The binder, a nanobody, covers a face of the β-sheet of bacterial small ribosomal subunit protein bS6, along with an adjoining loop and helix. This surface mixes aliphatic and aromatic side chains with charged ones. Every structure and every verdict on binding here comes from computation rather than experiment.

Target sequence: MNYYENLLVLDSSLDEKALNDAVDRVKNVILKKGGEILKAENWGLNKLAYVLKKHKKGVYMLLVFKAPPATIADLEKFFKVLDPLIKFLIIKLTRKQIEAVENSIVEAENKKVEAEAESNKTETAPAVEEG

Starting binder: DVQLQESGGGSVQAGGSLTLSCTASGLVFAAHTMGWYRQAPGKERELIATIRPIIYPDYKDSVQGRFIITRDNTGDNTKSTVTLQMNRLKPEDTAVYYCNTEDAFSKEQTWGQGTRVTVSS

Modelled complex:
């Protein structure tokens, strides 16, 4: 299993449903190979550094995932037929970058645990503390 | 053309803090990595911190935990500002600090003019 960052630049004329459908199709290629999506972030509409296929803007979508290396060939094949895709970049993460991603996931999980614990203290804990 | 304007350098006592700022204009891109390099007298220029457009700061081990790089793109993405907060400064941090951008697709780099940081013991 390797960790990858996949930056997608998508046609800015797509509506939200079409964007989500395109991203979901990309995710499914990864999931079908036994991969796992770690982050999916919409970076929004951004001006391109240069005009790409008559486009001056695109919607930037970031995926961070882990998957078997063979998944990359499947993704590249799929990207050739993904019509709204203007450009893509796939980067294998270094060990330091993997640690940063894992730390960000741990931080997000800690926030969930903290929120759940606060909720549990008031709603679900008929324990000695409340009782 | 990309233009970089650095500021925030100066002199400080060991243990002190400084904030460097770099504004990139003429580029508007989530696809640019920005970073800071430094060059001490008689040394090669070294990469100390990078930040992708929105996420994933990466640091050289010697500054990890002391330096914090952040990035703010202005509302229409025509400018990008990167800040380097330097804490617990040491005399070995004395150097000229350079802002840098690198396009993720073309790998073209742009450099600032540099801003001097002096840390007195």
């Amino acid at each position: 299993m390797n960790y990858y960052e996949n930056l997608l630049v998508l046609d800015s004329s797509l509506d939200e449903k079409a964007l989500n459908d395109a991203v979901d199709r990309v995710k499914n290629v990864i999931l079908k190979k036994g991969g796992e999506i770690l982050k999916a972030e919409n970076w929004g509409l951004n001006k391109l550094a240069y005009v790409l296929k008559k486009h001056k803007k695109g919607v930037y979508m970031l995926l961070v995932f882990k998957a078997p290396p063979a998944t990359i060939a499947d993704l590249e094949k799929f990207f050739k037929v993904l019509d709204p895709l203007i450009k893509f970049l796939i980067i294998k993460l270094t060990r330091k970058q993997i640690e940063a991603v894992e730390n960000s996931i741990v931080e997000a999980e800690n926030k969930k645990v903290e929120a759940e614990a606060e909720s549990n203290k008031t709603e679900t804990a008929p324990a000695v503390e409340e009782g | 053309d990309v233009q970089l304007q650095e500021s925030g350098g100066g002199s400080v006592q060991a243990g002190g803090s400084l904030t460097l700022s770099c504004t990139a204009s003429g580029l508007v891109f989530a696809a640019h990595t920005m970073g800071w390099y430094r060059q001490a007298p008689g040394k090669e220029r070294e990469l100390i911190a990078t930040i992708r457009p929105i996420i994933y700061p990466d640091y050289k081990d010697s500054v990890q935990g002391r330096f914090i790089i952040t990035r703010d793109n202005t509302g229409d993405n025509t400018k990008s500002t990167v800040t380097l907060q330097m804490n617990r400064l040491k005399p070995e941090d004395t150097a000229v600090y350079y802002c840098n951008t690198e396009d993720a697709f073309s790998k073209e780099q742009t450099w600032g003019q540099g801003t001097r940081v002096t840390v007195s013991s």

Residues are numbered sequentially along each chain, not by an antibody scheme. Each design is built on and compared with the reference, the best design so far, initially the starting binder.

## Design 1: F105L

Phe105, in the binder's CDR3, rests against the target's Lys87 and Leu89. The complex bearing F105L is predicted to be looser than the reference. No reliable pose emerges, so it is only an inference that leucine cannot replace the ring's broad surface. Phe105 stays.

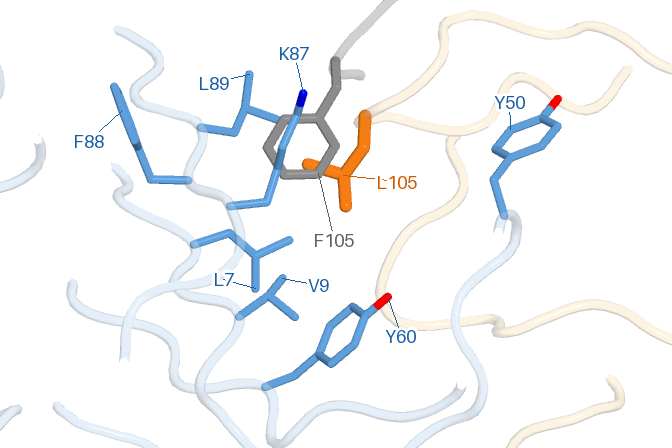
F105L, with the old side chain in gray, the new one in orange and target residues, including Lys87, Phe88 and Leu89, in blue. Here and below, any dashes link polar atoms that lie close in one sampled model; the discussion ignores those that don't recur across predictions.

## Design 2: F29E

Phe29 in CDR1 touches the target's Lys47. The predicted affinity of the F29E variant comes out about even with the reference. The binder shifts, and Glu29 forms a salt bridge with the target's Lys87 and hydrogen bonds to its Tyr60 and Ala49 backbone. These bonds may only repay the cost of stripping water from a carboxylate. The substitution is not kept.

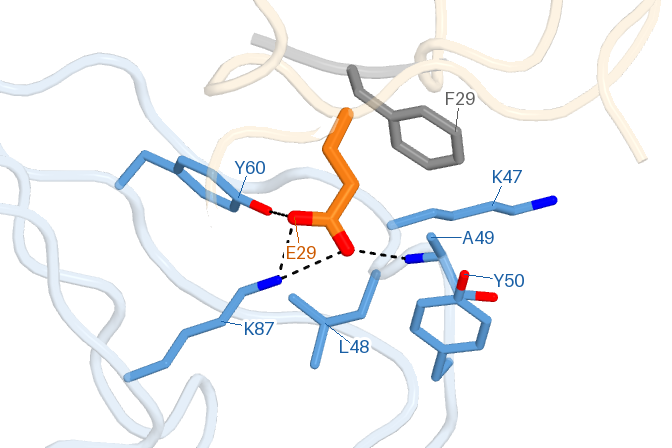
F29E beside the target's Lys47, Ala49, Tyr60 and Lys87.

## Design 3: R52V+I55F+Y56M

In CDR2, Arg52 forms a salt bridge with the target's Glu5, Ile55 has no steady partner, and Tyr56 lies against the target's Glu5, Val64 and Val101. The computed outcome, relative to the reference, is a loss. The variant cannot be placed with confidence. Removing the charge pair and the tyrosine ring could be responsible, but the three effects cannot be separated, and none of the substitutions is kept.

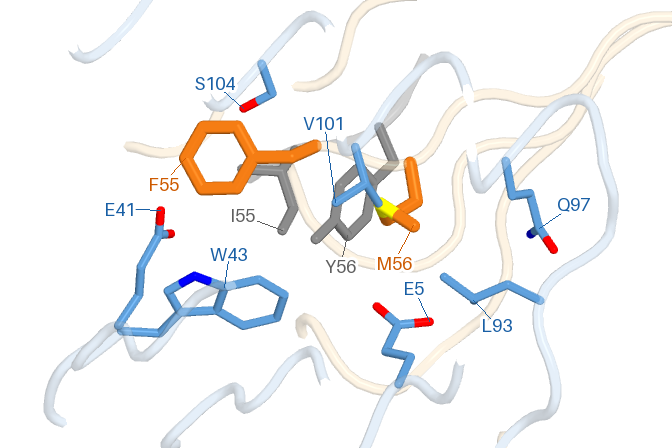
Y56M and I55F, with target residues including Glu5, Trp43 and Val101.

## Design 4: V28T

Val28 in CDR1 leans on the target's Lys47. V28T is expected to make binding neither stronger nor weaker. Threonine, similar in shape but more polar, holds no steady contact, while the binder's Tyr56 picks up the target's Ala100. The original lysine contact seems to contribute little, and the reference stands.

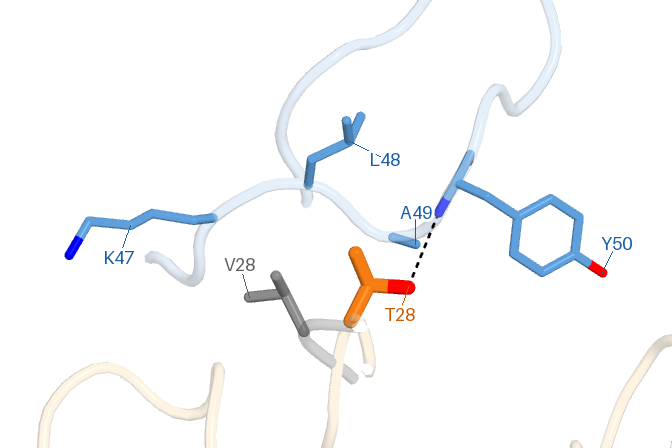
V28T near the target's Lys47, Leu48, Ala49 and Tyr50.

## Design 5: I54T

Ile54 in CDR2 sits against the target's Trp43. No real effect on affinity is expected from I54T. Thr54 still meets that ring, reaches the target's Leu62 and hydrogen bonds to its Glu5. The new bond may simply offset the lost hydrophobic bulk. Ile54 remains in the reference.

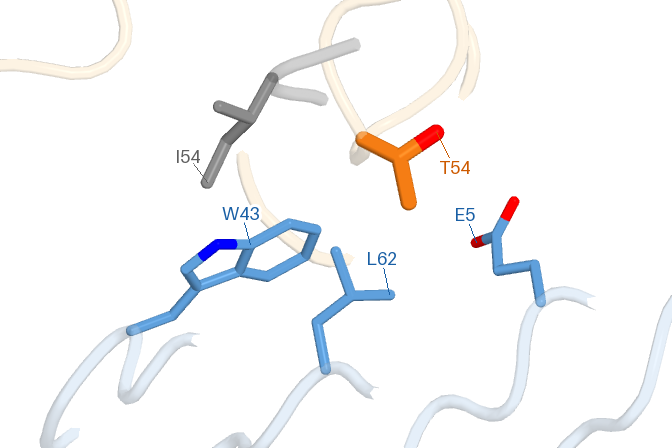
I54T with the target's Glu5, Trp43 and Leu62, the old binder laid onto the new pose.

## Design 6: F29W+D58E+A104L

Phe29 touches the target's Lys47, while Asp58 in CDR2 and Ala104 in CDR3 only graze its Lys96 and Leu89, respectively. As I read the predictions, this combination is a gain for binding.

Trp29 settles against the target's Trp43, Glu58 hydrogen bonds to the target's Gln97, and Leu104 makes only glancing contact. Pairing two large aromatic rings could bury useful surface, and glutamate reaches farther than aspartate, but no single substitution can take the credit. All three enter the reference.

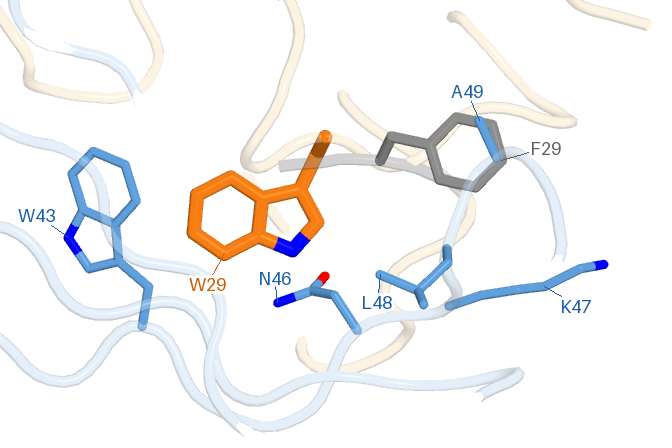
F29W with target residues including Trp43, Asn46 and Lys47.

## Design 7: P53G

Pro53 in CDR2 contacts the target's Trp43. With P53G, the modelled complex is tighter than the reference. Glycine makes no steady contact, but the binder repositions. Its Ile55 reaches the target's Ala100, its Tyr56 regains the target's Glu5, and its framework Asn77 hydrogen bonds to the Trp43 backbone. Its Ala30 and Ile54 give up contacts. Removing the rigid proline probably lets the loop seat differently, and P53G is carried forward.

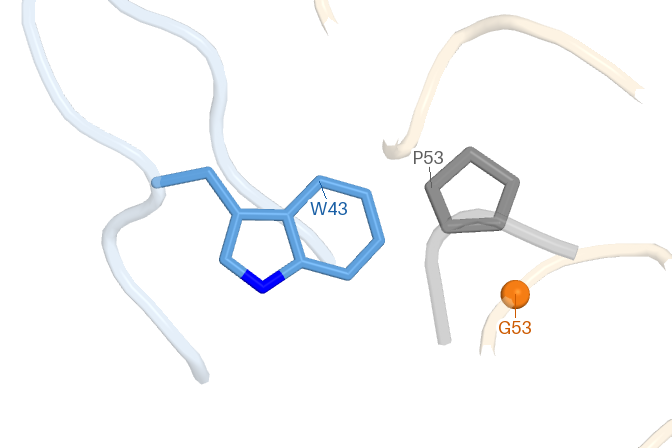
P53G next to the target's Trp43.

## Design 8: R52K+Y56R+E58Q

Arg52 now pairs with the target's Glu5 and lies on its Ile91. Tyr56 nestles among the target's Glu5, Leu93, Gln97, Ala100 and Val101, and Glu58 only brushes the surface nearby. The variant's computed affinity comes out far behind the reference, with no dependable pose. Lysine lacks arginine's flat, multiply bonding tip, and arginine may suit the tyrosine's partly hydrophobic site poorly, though neither explanation is isolated here. The set is dropped.

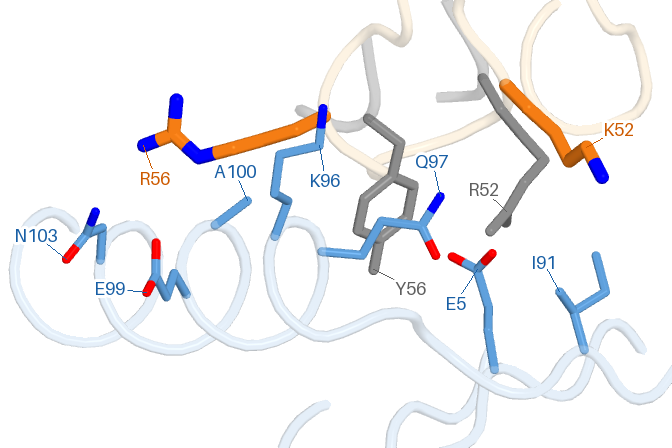
Y56R and R52K laid onto the earlier design's pose, with target residues including Glu5, Ile91, Gln97 and Ala100.

## Design 9: A30V

Ala30 in CDR1 touches the target's Trp43. Against the reference, the predicted outcome for A30V is a gain. Val30 keeps that contact and adds the target's Tyr60. Its branched side chain plausibly fills nonpolar space between the rings that alanine leaves open. This design becomes the reference.

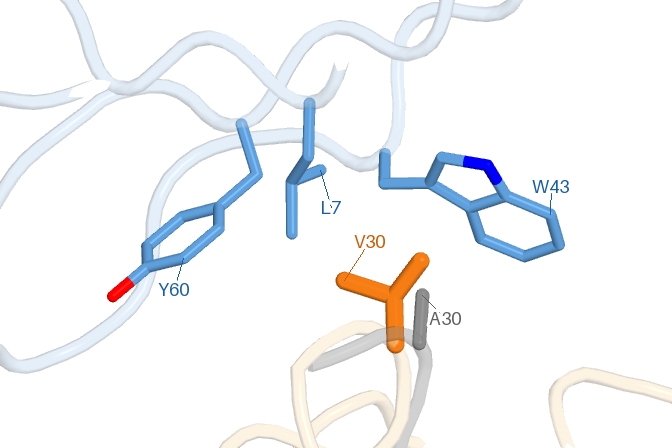
A30V among the target's Leu7, Trp43 and Tyr60.

## Design 10: I54R

The binder's Ile54 has had no steady target contact since P53G. The expected effect of I54R is stronger binding. Arg54 finds no lasting partner either, although the binder's Asn77 now lies against the target's Trp43. An exposed position may suit a charged residue, but the contacts do not really explain the gain. The reference takes on I54R.

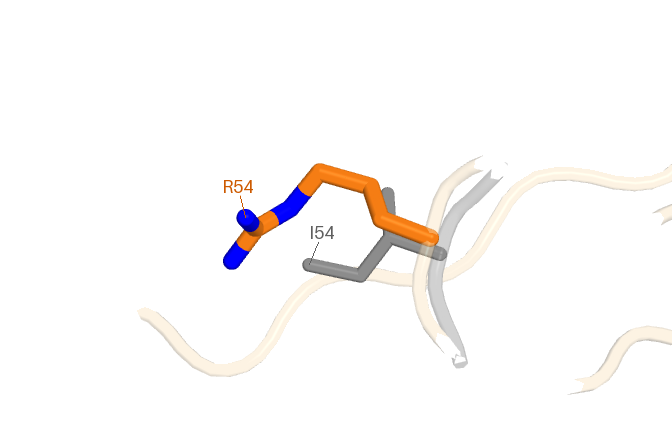
I54R, with no target residue close enough to be drawn.

## Design 11: Y56N

Tyr56 now hydrogen bonds to the target's Glu5 while resting on its Leu93, Gln97, Ala100 and Val101. The predicted effect of Y56N on affinity is severely detrimental. Asn56 scarcely reaches Ala100, and the binder's Ile55 loses the target's Val101. A short amide apparently cannot span this site as tyrosine does. Tyr56 is retained.

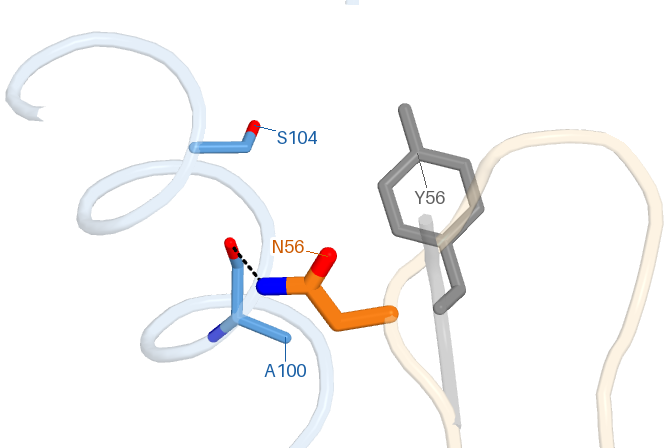
Y56N near the target's Ala100 and Ser104, the old binder laid onto the new pose.

## Design 12: R52Y

Arg52 holds its salt bridge to the target's Glu5 and its contact with Ile91. The way I see the computed result, R52Y is a large loss for binding. Tyr52 touches both partners and even hydrogen bonds to the glutamate, but it is neutral. This suggests that the charge matters, and that keeping the same neighbors is not enough. Arg52 stays.

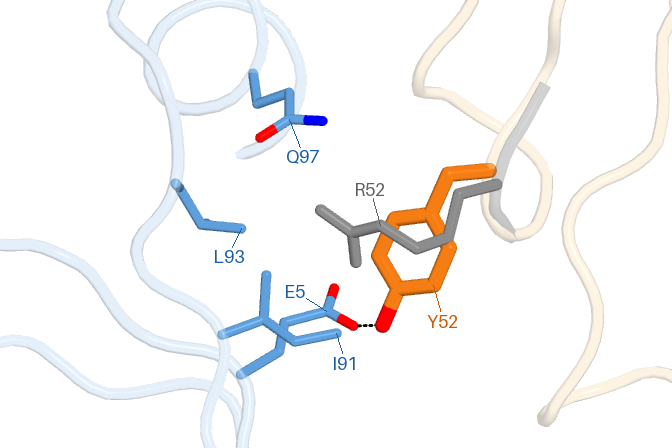
R52Y with the target's Glu5, Ile91, Leu93 and Gln97.

## Design 13: W29R

The binder's Trp29 lies against the target's Trp43. The complex bearing W29R is predicted to be far looser than the reference. Arg29 merely skims the target's Asn46, and the binder's Asn77 loses its backbone hydrogen bond. Position 29 tolerated a charge in Design 2, when it had no Trp43 contact to lose, so the ring pairing is probably what is missed here. Trp29 is kept.

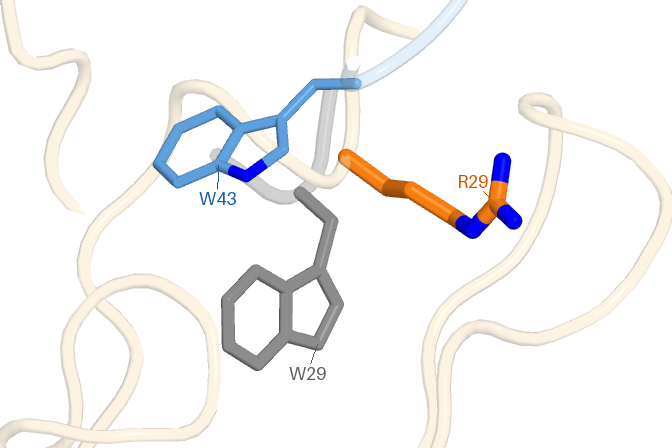
W29R beside the target's Trp43.

## Design 14: Y56E

Tyr56 spans the target's Glu5, Leu93 and the helix around Ala100. The modelled affinity of Y56E falls far behind the reference. The pose changes, Glu56 contacts only Ala100, and the binder's Ile55 comes off the helix. A negative charge near the target's Glu5 may hurt, but neutral asparagine also fares badly, pointing to the missing ring as a shared cause. The reference is unchanged.

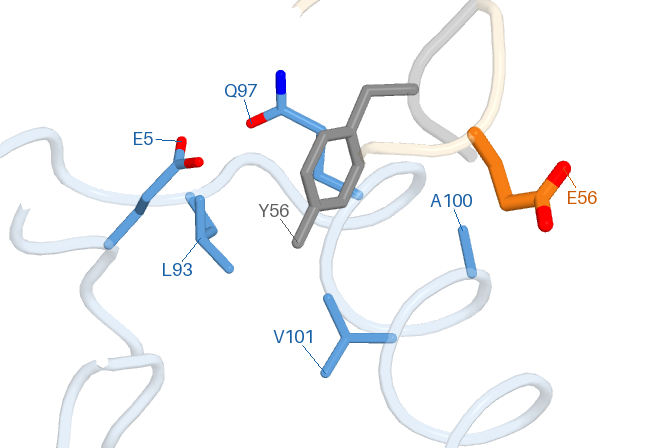
Y56E with the target's Glu5, Leu93, Gln97, Ala100 and Val101.

## Design 15: V28Q+V30M+A31W

All three CDR1 residues touch the target's Tyr60. Val28 also meets the target's Asn46, and Val30 its Leu7, Trp43 and Leu62. The predicted outcome against the reference is a heavy loss.

Gln28 gains hydrogen bonds and Trp31 reaches the target's Leu7 and Val9, but Met30 lacks valine's leucine contacts and the binder's Asn77 leaves Trp43. Together, the larger side chains may crowd a close-fitting loop despite the new contacts. None is adopted.

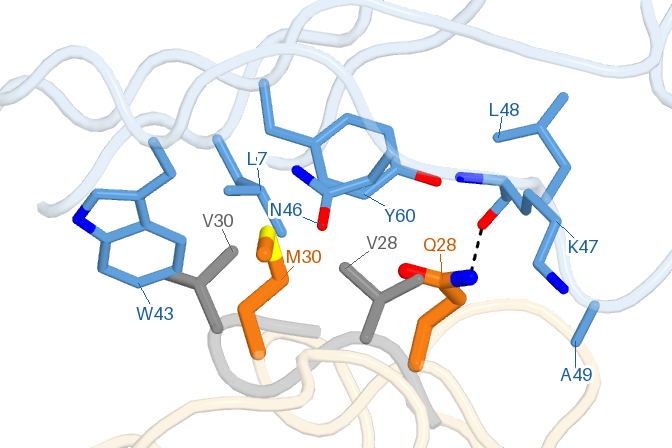
V28Q and V30M, with target residues including Leu7, Trp43, Lys47 and Tyr60.

## What the predictions favor

The best design carries F29W+A30V+P53G+I54R+D58E+A104L. Its interface is modelled with confidence, and it is predicted to bind far better than the starting binder.

Final binder: DVQLQESGGGSVQAGGSLTLSCTASGLVWVAHTMGWYRQAPGKERELIATIRGRIYPEYKDSVQGRFIITRDNTGDNTKSTVTLQMNRLKPEDTAVYYCNTEDLFSKEQTWGQGTRVTVSS

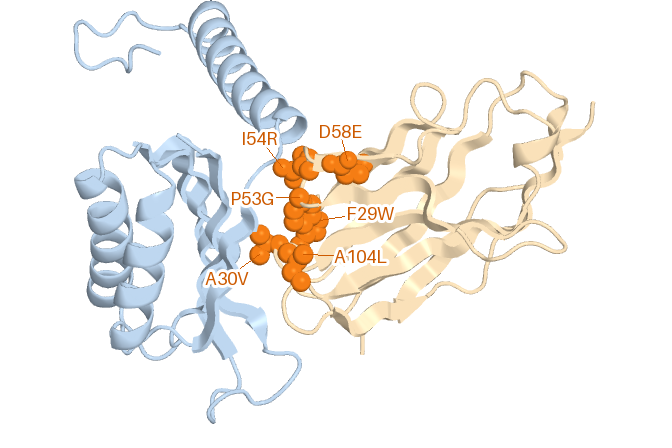
The whole final complex, with the target in pale blue, the binder in pale orange and side chains that differ from the start as orange spheres.

The predictions favor a binder that covers the target's Trp43 and Tyr60 with a nonpolar CDR1, using tryptophan at 29 and a compact valine at 30, supported by framework Asn77. In CDR2 they favor arginine at 52 to pair with the target's Glu5, tyrosine at 56 to span that glutamate and the helix, and Ile55 alongside. Glycine at 53 and arginine at 54 help without steady contacts of their own. In CDR3, phenylalanine at 105 is preferred to leucine over the target's Lys87 to Leu89 strand.

They argue against removing the charge at 52, trading the rings at 29 or 56 for polar or charged side chains, and enlarging 28, 30 and 31 together. On this surface, an added hydrogen bond does not by itself promise a predicted gain.